Q: The target is a PPOX class F420-dependent oxidoreductase from Chloroflexota.

Target sequence: MSGSPKPFVGLERQEYMSLTTFRKTGVPVSTPVWFAQAENRLYVLTDKKSGKVKRIRNNSAVTVAPCTSSGKLLGSAVEAQVRILPPEEESAAVRALNKKYSWKKKVFELMLVLQRSKRQNIYLEIVER

Starting nanobody, numbered sequentially along the chain: QVQLQESGGGLVQAGGSLRLSCAASGSISSVSITGWYRQAPGKQRELLASILSVGTTKYADSVKDRFTISRDNAKNTVYLQINSLKPEDTAVYYCNSLQLLPDGNPRDYWGQGTQVTVSS

Computed backbone of the complex, before any changes:
Amino acid sequence: MSGSPKPFVGLERQEYMSLTTFRKTGVPVSTPVWFAQAENRLYVLTDKKSGKVKRIRNNSAVTVAPCTSSGKLLGSAVEAQVRILPPEEESAAVRALNKKYSWKKKVFELMLVLQRSKRQNIYLEIVER
Amino acid sequence: QVQLQESGGGLVQAGGSLRLSCAASGSISSVSITGWYRQAPGKQRELLASILSVGTTKYADSVKDRFTISRDNAKNTVYLQINSLKPEDTAVYYCNSLQLLPDGNPRDYWGQGTQVTVSS
């Protein structure tokens, strides 16, 4: 459980973070993700059908670290716990990500509709462990 | 991952034209938006034009009568034709491509920029 007064300090001013999830075998899989911090939580937008979501359903322990869009690490990993937000609890995540990514998020969502993408956006909530 | 390479910048007299190119290589997504930006010294980076992978375009009001964005899918290249250039168009021009990768996450990539200098 997080007791730190300064959770996720290394993620301040970062556009991407590397979210590491684990296979049942313990093998780590890292992906760069959009994220927004609000209070002591991180919110992540991703695809419901992605491999990271499958891994999270099996093991909700993860690590996060600042990175470039290509995944080059910019700082140390922090151990965290992830929860998949049900739709009725997504509003804070939606607001935080809209504020951070603004027009990029709006255009990205429009593009998914125009290109008839089968992607289903879901939101993750991450707290320090 | 994706690499972007801009080219086509340079010195040009006012009233002239340039064609900027943004060539993409690597693991390129079929779901993307590519935009051209510019940044003059001391100013914020501004979006000039964007083009979706399906071909839809959008322009900033300040340039929509002089600039044209287009795409050649066979070459994985996005172009910005910049016409009737003015000294105030002097800036570093960047391309950005927001890609929806197979891992389900949007990621954007930036080129290094190409200088456009317009002399009077």

A: All structures and binding effects here are computed, not measured in a laboratory.

Q: Could Val31His + Leu98Val cost the binder some of its grip on the target?

A: Yes, the predicted grip loosens sharply. Val31 in CDR1 rests on the target's Met111, and Leu98 in CDR3 on its Trp34 and Phe108. A more polar ring and a shorter side chain may suit these greasy surfaces poorly, but the mutant has no reliable pose, and neither replacement can be singled out.

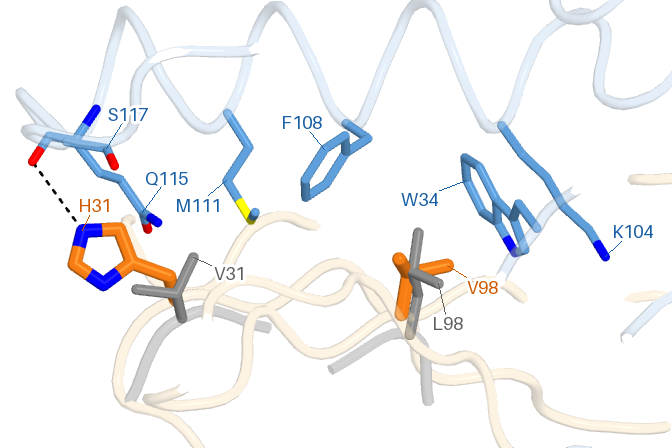
Val31His + Leu98Val near the target's Trp34, Phe108 and Met111, with old side chains gray, new ones orange and target residues blue. The close-ups each come from a single predicted structure, whose polar contacts are dashed; a bond that most other predictions lack is treated as absent in the text.

Q: Would Asp108Thr hurt how this binder sticks?

A: Yes, it's predicted to hurt. Asp108 in CDR3 hydrogen-bonds to the target's Tyr16 and Ser69 and forms a salt bridge with its Lys104. The mutant's placement is uncertain, but losing that bridge probably outweighs any relief from the like charge of the target's nearby Glu15.

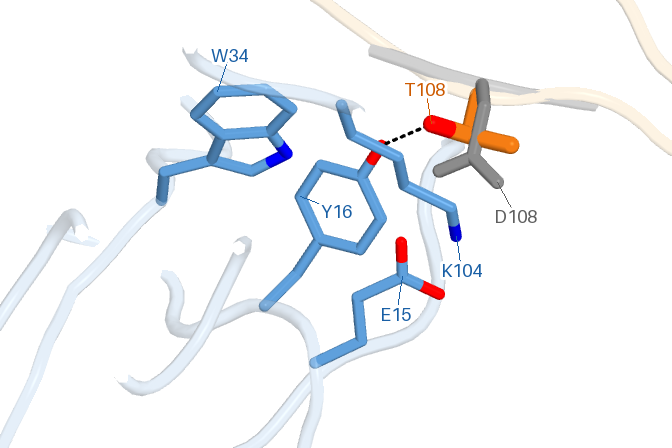
Asp108Thr with the target's Glu15, Tyr16 and Lys104.

Q: Is binding better after Ser50Asp + Leu52Tyr, or not?

A: Better, by prediction, so this becomes the working design. In CDR2, Leu52 touches only the target's Met111, whereas tyrosine spreads across Leu110, Met111 and Leu114 on that helix. Position 50 makes no lasting contact either way. The broader packing plausibly helps, although the replacements arrive together and binder Ser30 loses a hydrogen bond to the target's Gln115.

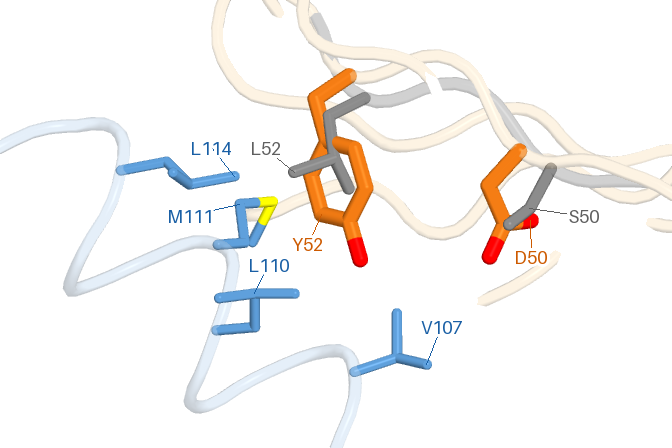
Ser50Asp + Leu52Tyr with the target's Leu110, Met111 and Leu114.

Q: How should Tyr52Val + Tyr109Val rank against the working design?

A: Far below it in predicted binding. Valine at 52 gives up the ring's helix packing and merely grazes the target's Val107. In CDR3, Tyr109 brushes the target's Ser69 and Ser70, while valine keeps no stable contact, and binder Gln1 also lets go of Ser70. Either replacement could be responsible.

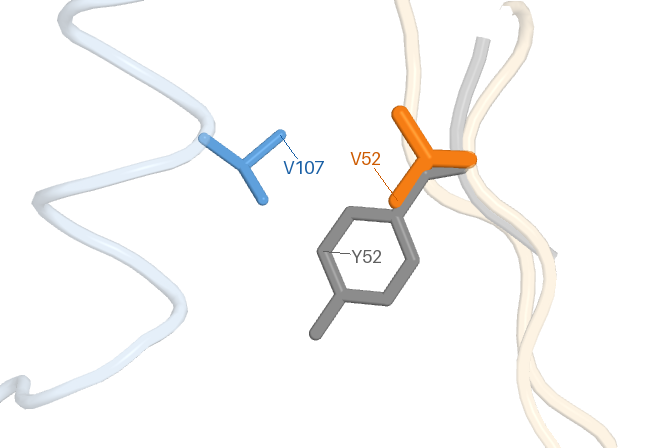
Tyr52Val near the target's Val107, with the old binder laid onto the new pose.

Q: Could Asp103Ile + Asn105Arg loosen the grip?

A: Yes, the modelled grip loosens greatly, and no dependable pose emerges. In CDR3, Asp103 lies against the target's Thr31 and bonds through its backbone to Lys52. Asn105 sits on the target's Val33 and hydrogen-bonds to Thr46. A long, charged arginine may not fit there, though the pair leaves the cause open.

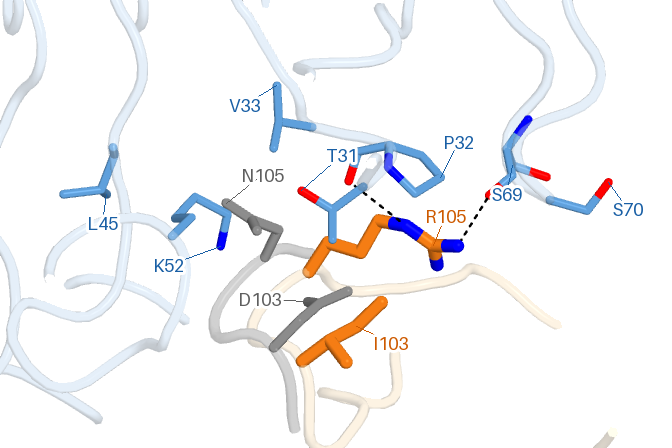
Asp103Ile + Asn105Arg with the target's Thr31, Val33 and Lys52.

Q: Would Asp103His alone hurt?

A: Yes, it's predicted to hurt badly, leaving the binder's position unresolved. Histidine removes a negative charge and puts a ring beside the target's Thr31 and Lys52, which may be awkward in this particular pose. The existing hydrogen bond uses the binder's backbone, so the contacts don't fully explain the drop.

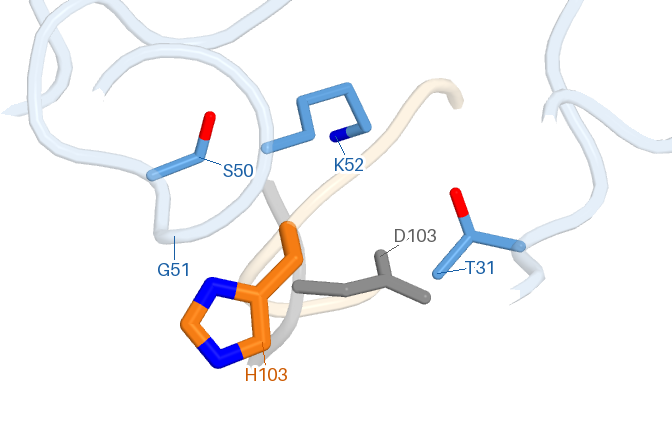
Asp103His with the target's Thr31 and Lys52.

Q: Is binding better after Tyr109Val by itself?

A: No, it's computed to be much worse, with no trustworthy pose. Tyr109's faint contact with the target's Ser69 and Ser70 doesn't account for that; perhaps the ring supports CDR3's shape. It also means the earlier Tyr52Val + Tyr109Val result cannot be pinned on position 52.

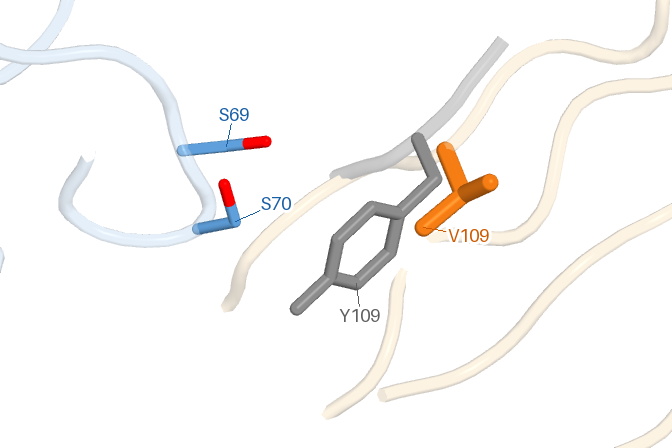
Tyr109Val with the target's Ser69 and Ser70.

Q: Where should Ile33Phe + Leu100Phe rank?

A: Far below the working design in predicted binding. Ile33 in CDR1 meets the target's Val107 and Met111, and Leu100 in CDR3 meets its Phe108. Both positions stay hydrophobic, so one or both rings may simply crowd the helix. Without a credible pose, that remains an inference.

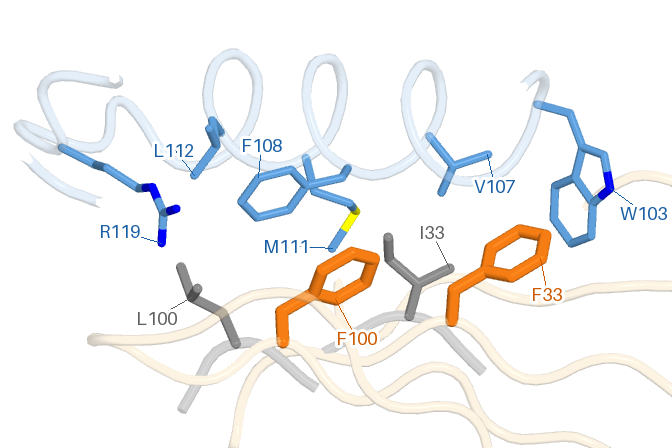
Ile33Phe + Leu100Phe with the target's Val107, Phe108 and Met111.

Q: Could Ser53Val cost some grip?

A: Yes, the predicted grip loosens. Serine and valine at this CDR2 position both just skim the target's Gln115, and binder Ser30 even regains its backbone bond to that residue. The contacts offer no explanation, though a small polar side chain may suit the loop better.

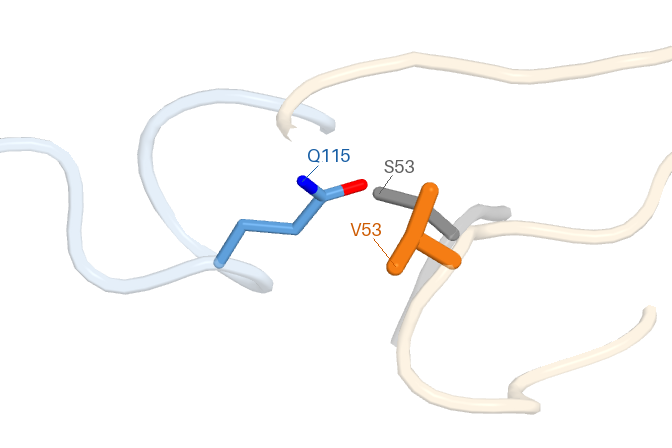
Ser53Val beside the target's Gln115.

Q: Would Val54Leu + Asp108Thr hurt?

A: Yes, severely, according to the prediction, and the pose is uncertain. Val54 in CDR2 nestles against the target's Leu114 and Gln115, where leucine would need more room. Asp108Thr again removes the charge that pairs with the target's Lys104. It is already unfavorable alone in the starting design, so leucine's share is unclear.

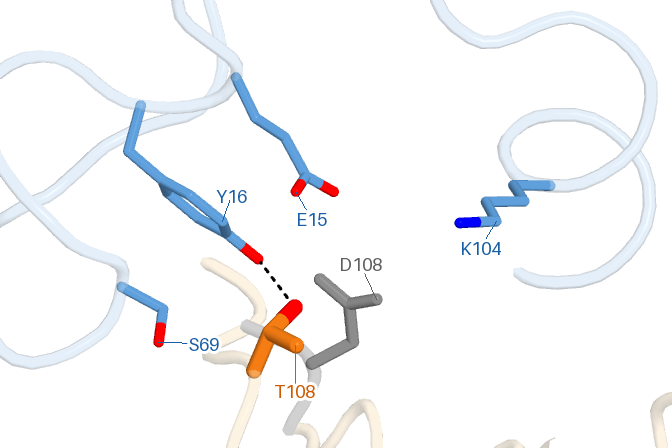
Asp108Thr with the target's Glu15, Tyr16, Ser69 and Lys104.

Q: Is binding better after Arg107Gly, or not?

A: It's predicted to be far worse. Arg107 in CDR3 stretches along the target's Tyr16, Pro32 and Ser69 and hydrogen-bonds to Pro32's backbone. Glycine retains only a trace of contact with Tyr16, and binder Asp108 loses a hydrogen bond to that tyrosine. Binder Asn105 and Pro106 gain bonds, but these apparently cannot make up for the missing side chain.

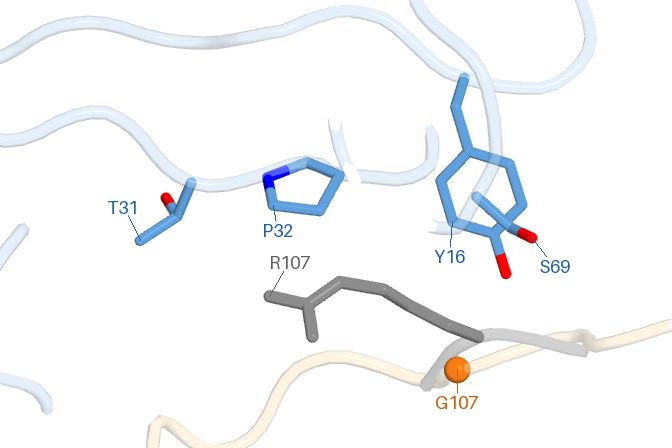
Arg107Gly with the target's Tyr16, Pro32 and Ser69.

Q: How should Val54Tyr rank against the working design?

A: Far below it in computed binding, with no convincing pose. Compact valine fits against the target's Leu114 and Gln115, and tyrosine may be too bulky. That would agree with the Val54Leu mutant, although that one carries a second replacement.

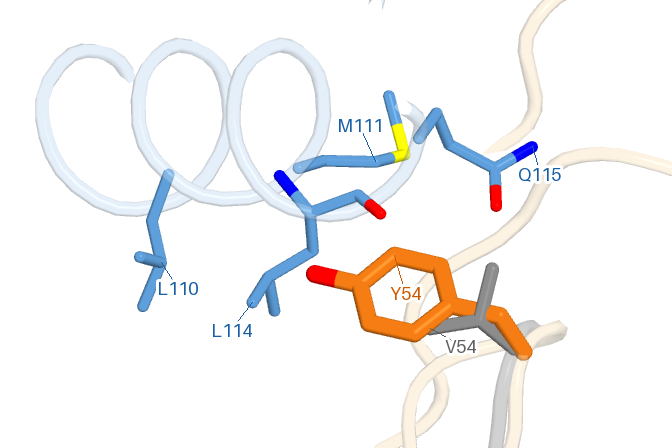
Val54Tyr laid onto the earlier design's pose, near the target's Leu114 and Gln115.

Q: Could Arg107Tyr + Asp108Tyr loosen the grip?

A: Yes, the expected grip is much weaker, and the binder finds no reliable placement. Two large, neutral rings replace the arginine that bonds to the target's Pro32 and the aspartate that pairs with its Lys104. Lost charges or crowding could each contribute.

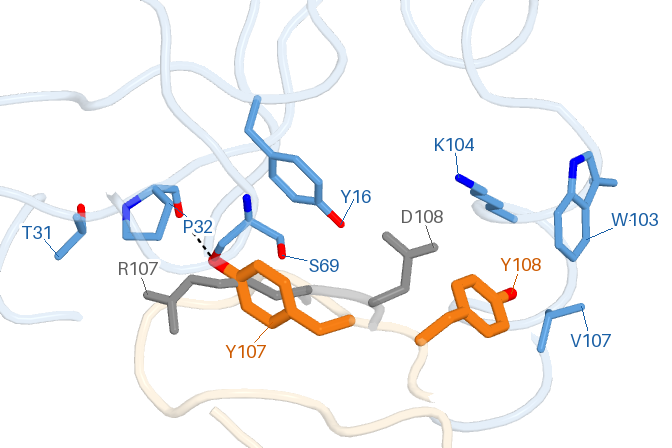
Arg107Tyr + Asp108Tyr with the target's Tyr16, Pro32, Ser69 and Lys104.

Q: Would Arg107Tyr hurt with Asp108 left in place?

A: Yes, it's still predicted to hurt greatly, again without a settled pose. Since glycine also fares poorly, bulk alone seems insufficient. The target's Tyr16, Pro32 and Ser69 probably favor arginine's flexible reach and hydrogen-bonding tip.

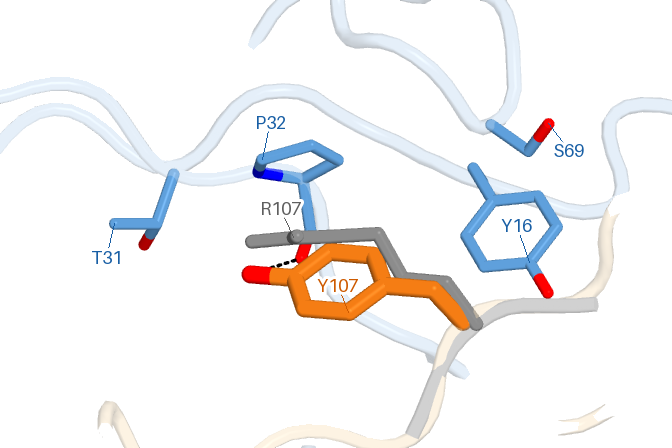
Arg107Tyr with the target's Tyr16, Pro32 and Ser69.

Q: Is binding better after Ser32Ile?

A: Better, yes, in the prediction, and it joins the working design. Ser32 in CDR1 hardly reaches the target's Met111, while isoleucine packs against Val107, Phe108 and Met111. Binder Val31 and Ile33 give up Met111, and Ile33 picks up the target's Trp103. Covering a greasy helix face with a hydrophobic side chain likely explains the gain.

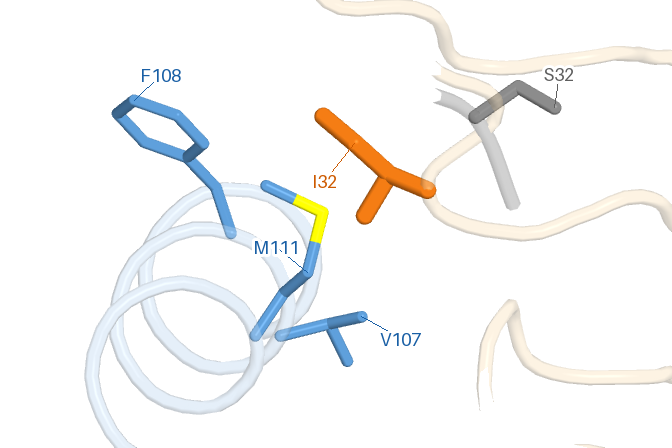
Ser32Ile with the target's Val107, Phe108 and Met111.

Q: Where should Gly104Asn + Asn105Ser rank?

A: Far below the working design in predicted binding. In CDR3, Gly104's backbone bonds to the target's Arg119, while Asn105 rests on its Val33 and bonds to Leu45, Thr46 and Lys52. Replacing glycine may strain the loop, and serine may be too short for those partners. The pose is unresolved, and the two effects can't be separated.

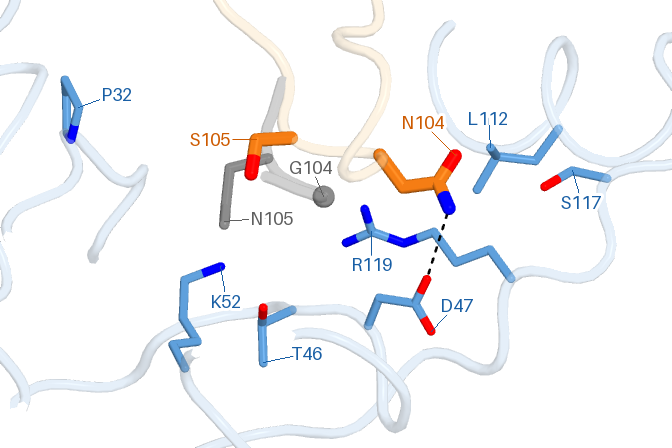
Gly104Asn + Asn105Ser with the target's Thr46, Lys52 and Arg119.

Q: Could Ile33Gly + Asp103His cost the binder some grip?

A: No, the predicted grip tightens, and both replacements are kept. Glycine surrenders Ile33's contacts with the target's Trp103 and Val107. His103 leaves the target's Thr31 and Lys52 and only grazes Asp47 and Arg119. The pose shifts: binder Tyr52 now lies on the target's Trp103 and Lys104, and Val54 on its Val107, while Asn105 loses its bonds to Thr46 and Lys52.

Removing isoleucine may make room for CDR2 to move in. Asp103His alone scores far worse in an earlier design, so its effect seems to depend on its surroundings, and neither replacement can take sole credit.

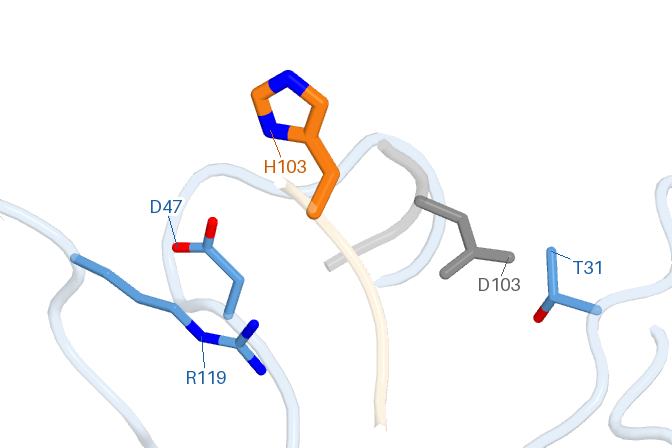
Asp103His with the target's Thr31, Asp47 and Arg119.

Q: Which design is best overall?

A: This last working design, carrying Ser32Ile + Ile33Gly + Ser50Asp + Leu52Tyr + Asp103His. It is predicted to bind far better than the start, with a confidently modelled interface.

Final sequence: QVQLQESGGGLVQAGGSLRLSCAASGSISSVIGTGWYRQAPGKQRELLADIYSVGTTKYADSVKDRFTISRDNAKNTVYLQINSLKPEDTAVYYCNSLQLLPHGNPRDYWGQGTQVTVSS

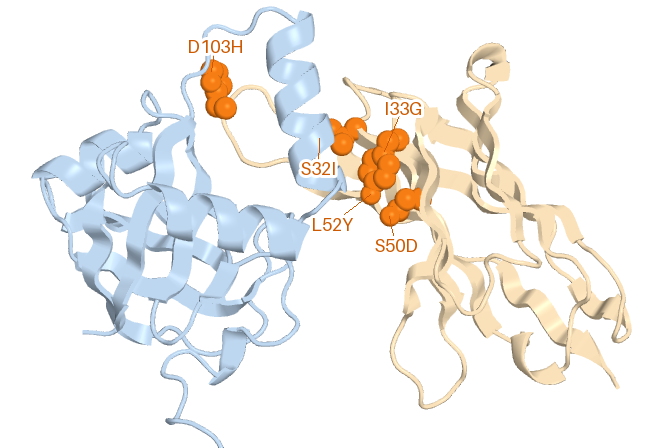
The final complex, with the target pale blue, the binder pale orange and side chains that differ from the start as orange spheres.

Q: What does this target want from a binder?

A: The predictions favor hydrophobic cover for its helix from Trp103 to Met111. Binder Ile32 sits on Val107, Phe108 and Met111, aromatic Tyr52 on Trp103, Lys104 and Val107, and compact Val54 on Val107. Binder Leu98 and Leu100 extend that cover across the target's Trp34, Phe108 and Met111.

They also favor precise polar contacts from CDR3. Binder Gly104 bonds to the target's Arg119, Asn105 to the backbone of its Trp34 and Leu45, and Pro106 to its Tyr16. Long Arg107 lies along the target's Ser69 and Ser70, while Asp108 bonds to its Tyr16 and Ser69, though the final pose lacks the earlier salt bridge.

On the binder, the predictions argue against glycine or tyrosine at 107, threonine at 108, valine at 53 or 109, and tyrosine at 54. Added bulk at 33 and 100 and changes at 104 and 105 are suspect, but appear only in pairs. Gly33 and His103 are supported only together, alongside Ile32.